The target is the C-terminal domain of a transcriptional regulatory protein from Actinomycetota.

Target sequence: MQHVGPLAIDRRTRQVHLAGDAVALTPKEFDLLAYLPTDAGAVYSRQQILDEVWDPHFFGPTKTLDAHIAALRRKLGDTAWIATVRGVGFRLVDPTAETPTSPAADRPGAVPR

Starting minibinder sequence: SNYSYDDYRYFALEGAEDLLKSKELKDLLKEEDKKGNKITLTPFYDEESKSYGLMITIPKKSYEKIKEKLEKYAKENGAKFFELN

Predicted starting complex, target first:
């Protein structure tokens, strides 16, 4: 079983828990989520993810990845779990982890609309 | 054997920002849902086309019937239709 903060991924049982609560995923959603933390903190390109999660030499529309990432973000309850690294790919991160280096955000929640 | 690992099929509609508010689309999907075909809708942003889309996740058994209905809907409403399988 692998942990990314409160997220628990069990590849043997294909079960996912977030802070102890079961998260219901389709088989493809599970495969995608379980792939991203293969190397903790790594960024995987769109083509790497498509080749490994869908099929070697994936030929289908690449928007399937964008749509499945959106499904995962919704099911994890926080879009920050899966970071887009513009021009590169995606990374699974623990958004609950404290960072000591965010001086520009010392007043969280006071964002203008 | 690949079919045994994913009992779902996926479509996308793009180019109609108010897809979730479409009564026609809701009625079409509600009809299938009444038949026990559980359907999930996922809004997403397509980075390549820079367009908002709606992924429609459907049971494998309902694929061909729902595909035809979605293709017709897309043509009649000026939306783009994609198979994501």
């Amino acid at each position: 079983m692998q942990h990314v903060g409160p997220l628990a991924i069990d590849r043997r049982t294909r079960q996912v828990h977030l802070a102890g609560d079961a998260v219901a995923l389709t088989p493809k959603e599970f495969d995608l989520l379980a792939y991203l933390p293969t190397d903790a903190g790594a960024v995987y390109s769109r083509q790497q993810i498509l080749d490994e999660v869908w099929d070697p030499h994936f030929f289908g529309p690449t928007k399937t990845l964008d749509a499945h990432i959106a499904a995962l973000r919704r099911k994890l309850g926080d879009t920050a779990w899966i970071a887009t690294v513009r021009g590169v790919g995606f990374r699974l991160v623990d958004p609950t982890a404290e960072t000591p280096t965010s001086p520009a955000a010392d007043r969280p929640g006071a964002v203008p609309r | 054997s690949n079919y045994s690992y994913d009992d779902y099929r996926y479509f996308a509609l793009e180019g109609a920002e108010d897809l979730l508010k479409s009564k026609e689309l809701k009625d079409l999907l509600k009809e299938e849902d009444k038949k026990g075909n559980k359907i999930t809708l996922t809004p997403f942003y397509d980075e390549e086309s820079k367009s908002y889309g709606l992924m429609i996740t459907i049971p494998k058994k309902s694929y061909e019937k729902i595909k035809e209905k979605l293709e017709k809907y897309a043509k009649e409403n000026g939306a783009k239709f994609f198979e994501l399988n």

All structures and binding outcomes described here are computed predictions, not measurements.

The first candidate changes the binder's E to N at position 47 and L to Y at position 84. Both sit in loops: E47 touches target R46, L84 touches target K63 and T64, and they form backbone hydrogen bonds to target D66 and T64, respectively. In this binder, the pair sharply reduces predicted binding and is discarded. The variant cannot be placed reliably on the target. The shorter asparagine may lose contact, or the tyrosine may be too bulky.

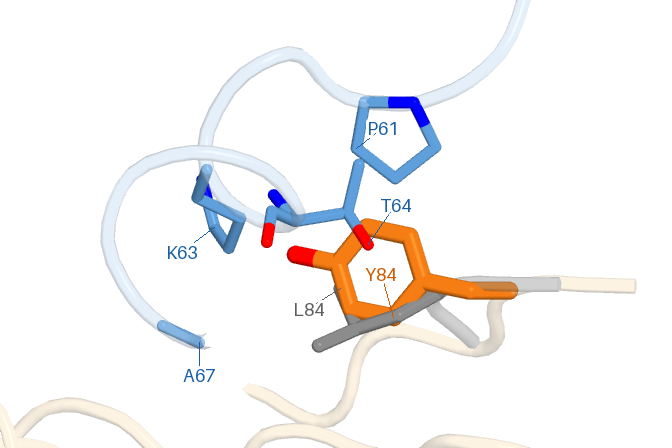
L to Y at position 84, overlaid on the earlier pose, with the old side chain gray, the new one orange and target P61, K63, T64 and A67 blue. Each close-up shows one of several predicted models, with close polar atoms joined by dashes; some don't hold up in repeat predictions, and the text doesn't count them.

The next candidate changes Y to F at position 8 and F to K at position 82. On the binder's first strand, Y8 rests against target T26 and P27, while F82, on the fourth, meets target K63. Predicted affinity after these replacements stands far below that of the best design so far. No dependable binding arrangement emerges. A lysine beside target K63 could cause repulsion, though this pair does not isolate that effect.

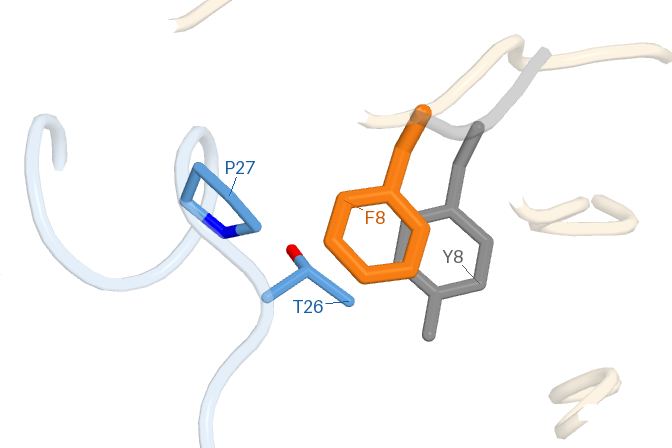
Y to F at position 8, beside target T26 and P27.

Another candidate pairs Y to F at position 5 with T to F at position 42. Binder Y5 only grazes target P27, whereas T42, on the second strand, lies against target A70 and A71. Relative to the best design so far, the pair greatly weakens the modelled association. F5 has no lasting contact, F42 meets target A71, R74 and K75, and binder E47 loses its backbone hydrogen bond to target D66. A ring may be too large for the close approach to the alanines, displacing the strand.

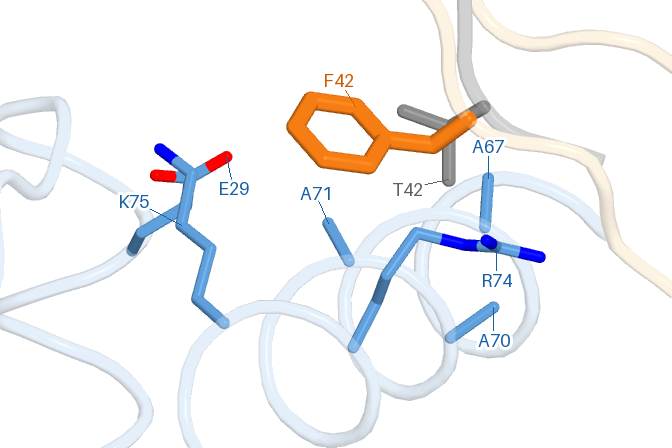
T to F at position 42, with target E29, A67, A70, A71, R74 and K75.

Next come Y to H at position 10 and E to N at position 48. Binder Y10, on the first strand, contacts target H68, and loop residue E48 hydrogen-bonds to target T62. This variant is predicted to behave as a severely compromised binder. Both new residues keep those partners, but binder Y8 loses contact with target P27. The first strand may sit less snugly, although so small a change hardly explains the size of the drop.

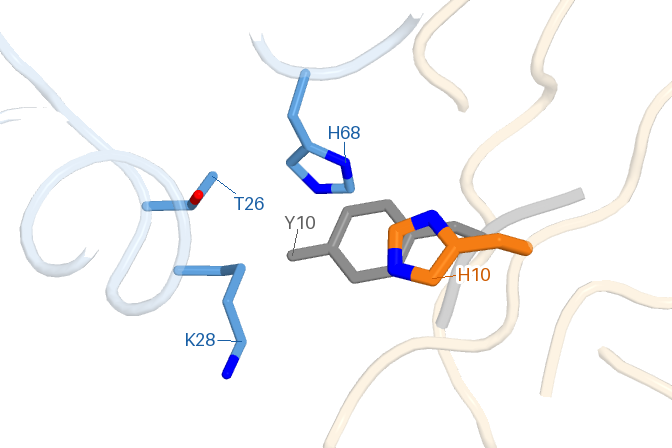
Y to H at position 10, with target T26, K28 and H68.

The following candidate changes I to V at position 58, on the binder's third strand, and E to K at position 71, in its second helix. Neither original residue consistently touches the target. Relative to the best design so far, the replacements make the predicted interaction neither stronger nor weaker. The new residues also stay clear of the target, which probably explains the tie, though binder E48 gains packing against target T62. The starting design is retained.

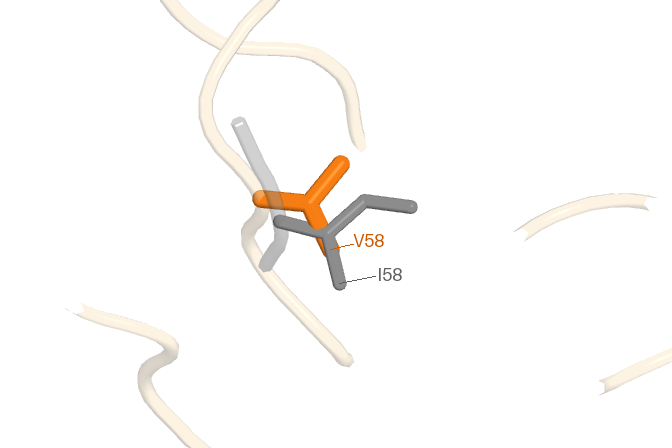
I to V at position 58, with no target residue near enough to draw.

D to P at position 6 is then combined with Y to R at position 8. Binder D6 brushes target P27 and K28 from a loop, and Y8 covers target T26 and P27. In this binder, the combination greatly reduces computed binding. Neither new residue holds a contact, and binder E47 loses its backbone hydrogen bond to target D66, although binder N85 gains one to target W54. Losing the ring may be costly, and proline may also distort the loop.

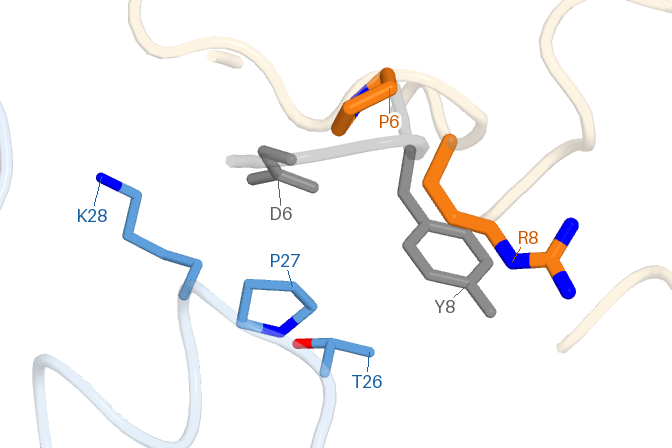
Y to R at position 8 and D to P at position 6, near target T26, P27 and K28.

The next replacements are T to W at position 42 and F to W at position 82. The binder's threonine sits against target A70 and A71, and its phenylalanine against target K63. Expected affinity falls well below that of the best design so far. The binder's placement becomes uncertain, so new contacts cannot be assigned. Both replacements add bulk, making crowding at either site a plausible cause.

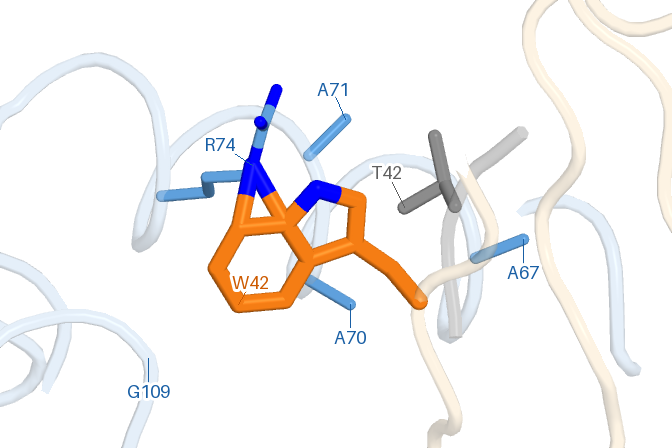
T to W at position 42, with target A67, A70, A71, R74 and G109.

Another candidate carries M to Q at position 55 and L to K at position 84. From the binder's third strand, M55 reaches target A67 and H68, while L84 lies against target K63 and T64. Compared with the best design so far, these changes weaken the predicted association by a wide margin. No trustworthy complex results. Both exchange hydrophobic side chains for polar ones that are costly to bury, and the lysine may also repel target K63.

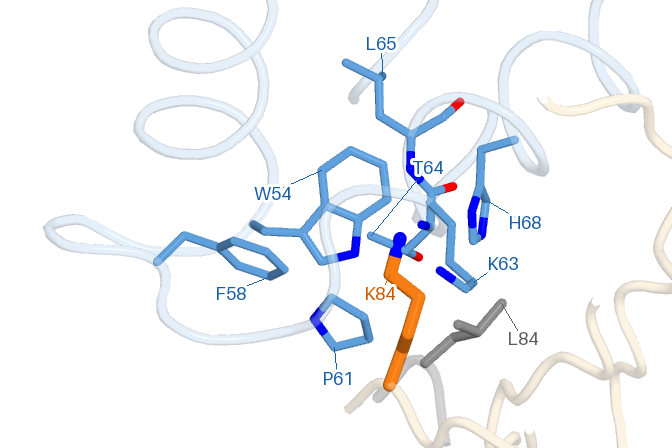
L to K at position 84, overlaid on the earlier pose, with target W54, F58, P61, K63, T64, L65 and H68.

The next candidate changes S to E at position 49 and N to Q at position 85, two binder loop sites without persistent target contacts. The variant is modelled as an improved binder and becomes the best design so far, so both replacements carry forward. E49 lightly touches target K63, and Q85 makes a backbone hydrogen bond to target W54. An anchored chain end, an extra negative charge near the lysine, or both could account for the gain.

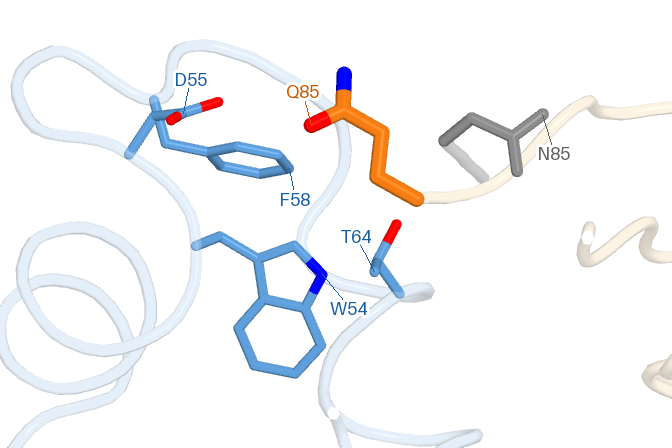
N to Q at position 85, with target W54, D55, F58 and T64.

On this new background come N to K at position 2 and M to V at position 55. Binder N2 has no regular partner, while M55 contacts target A67 and H68. Relative to the best design so far, the pair makes the computed interaction much weaker. The binder finds no convincing position. Short, branched valine may fail to fill methionine's space, though an effect from position 2 cannot be excluded.

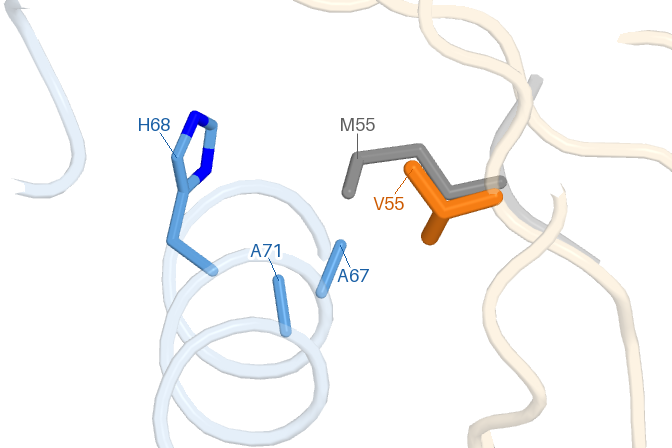
M to V at position 55, with target A67, H68 and A71.

The following candidate has Y to R at position 3 and Q to K at position 85. Binder Y3 makes no sustained contact, and Q85 has its backbone hydrogen bond to target W54. In this binder, the replacements leave predicted binding about the same, and neither is kept. R3 now meets target V53 and W54. K85 forms backbone hydrogen bonds to target W54 and T64, a salt bridge with D55 and a contact with F58. The added contacts bring no evident benefit, perhaps because ordering flexible chain ends offsets them.

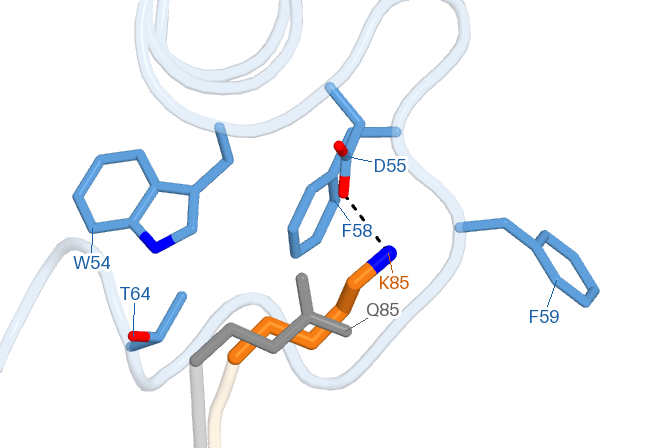
Q to K at position 85, with target W54, D55, F58, F59 and T64.

Next are F to W at position 44 and L to V at position 84. On the binder's second strand, F44 lies over target D66 and A67, while L84 contacts target K63 and T64. Modelled affinity after these replacements stands far below that of the best design so far. The resulting geometry is too uncertain to interpret. Tryptophan may overfill one site, or valine may underfill the other.

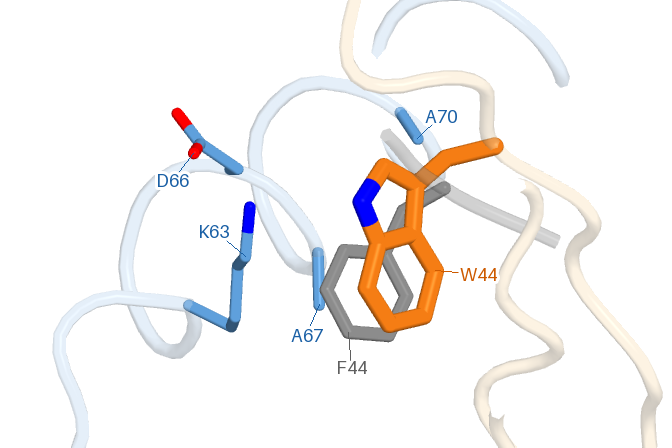
F to W at position 44, with target K63, D66, A67 and A70.

Another candidate joins Y to H at position 10 with F to L at position 44. Binder Y10 touches target H68, and F44 touches target D66 and A67. Against the best design so far, the pair severely weakens the expected association. No binding mode is well supported. Both changes shrink aromatic side chains facing the same target helix, which may loosen packing. Histidine also appears in an earlier losing pair, so leucine cannot be singled out.

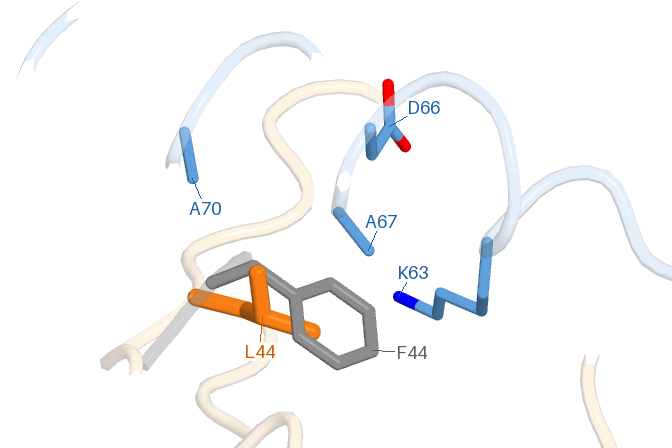
F to L at position 44, with target K63, D66, A67 and A70.

T to E at position 40 is then paired with I to V at position 58. Binder T40, on the second strand, just reaches target R74, and I58 has no stable target contact. Relative to the best design so far, the pair makes the predicted interaction stronger, and both replacements carry forward. E40 forms a salt bridge with target K75 despite lying near the like-charged target E29, and binder D6 settles against target P27. V58 remains out of contact. The salt bridge is the likelier explanation, since the valine also appears in an earlier tie, but neither replacement is tested alone.

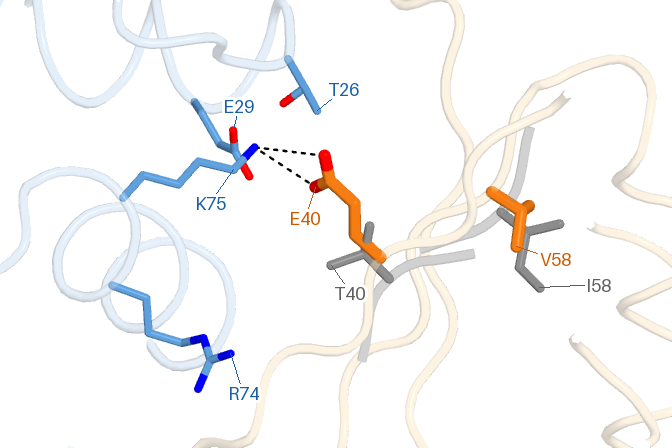
T to E at position 40 and I to V at position 58, with target T26, E29, R74 and K75.

The next candidate changes Y to F at position 8 and K to L at position 26. Binder Y8 rests on target T26 and P27, while binder K26, in the first helix, does not engage the target. The variant is predicted to behave as a binder equivalent to the best design so far and is not adopted. F8 keeps both contacts, suggesting that the ring matters more than its hydroxyl. This also points toward the lysine at position 82 as the cause of the second candidate's loss.

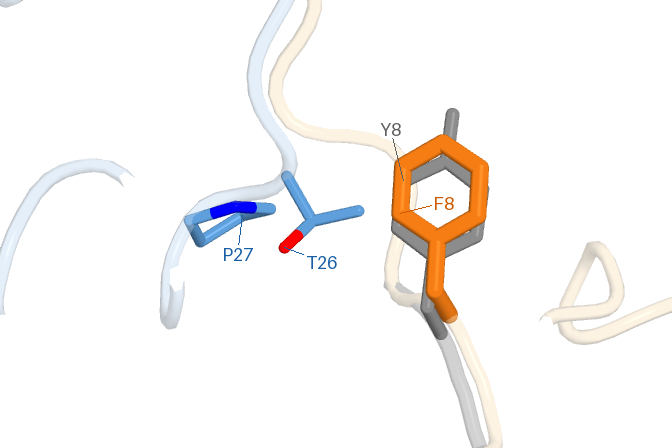
Y to F at position 8, next to target T26 and P27.

Y to F at position 8 is also combined with L to A at position 20. Binder Y8 again starts against target T26 and P27, and loop residue L20 has no consistent target partner. Computed affinity stands about level with that of the best design so far, which is retained. F8 preserves the ring's contacts. Elsewhere, binder E14 gains a salt bridge with target K63, binder F44 reaches that same lysine, and binder L84 touches target P61. These are probably minor adjustments within the same fit.

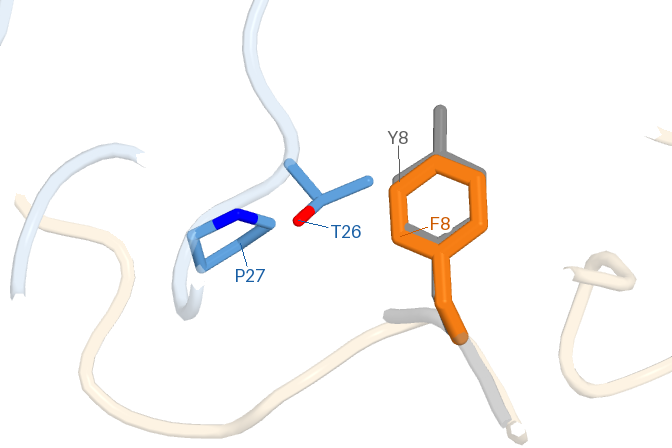
Y to F at position 8, shown with target T26 and P27.

The best design overall carries S to E at position 49, N to Q at position 85, T to E at position 40 and I to V at position 58. It is predicted to bind far better than the starting design, with a confidently modelled interface.

Final sequence: SNYSYDDYRYFALEGAEDLLKSKELKDLLKEEDKKGNKIELTPFYDEEEKSYGLMITVPKKSYEKIKEKLEKYAKENGAKFFELQ

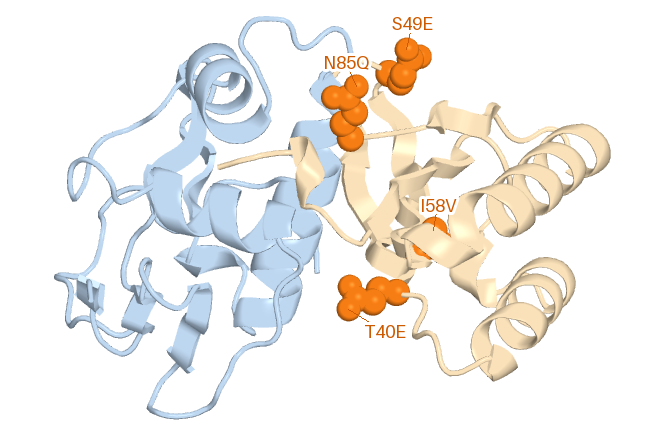
The final complex, with the target pale blue, the binder pale orange and side chains that differ from the start as orange spheres.

The predictions favor a binder whose strands fit closely against the target helix running from T62 to K75. The central contacts appear to need a small side chain at binder position 42, facing target A70 and A71, a phenylalanine-sized ring at 44, over target D66 and A67, and a long hydrophobic side chain at 55, against target A67 and H68. Binder F82 and L84 add hydrophobic contact around target K63 and T64. Position 8 accepts either tyrosine or phenylalanine against target T26 and P27, while binder Y10 contacts target K28 and H68 and hydrogen-bonds to target T26.

Around this center, the predictions favor acidic residues near target lysines, with binder D46 pairing with K63 and binder E40 with K75. Hydrogen bonds link binder E47, E48 and Q85 to target D66, T62 and W54, respectively.

The changes to avoid, according to the predictions, are large rings at binder position 42, a resized side chain at 44, histidine at 10, arginine at 8, and polar or differently sized residues at 55, 82 and 84, including lysines near target K63. Each warning is an inference from paired replacements. Extra contacts at the chain ends do not necessarily improve predicted binding, and both gains come from peripheral replacements that leave the central residues in place.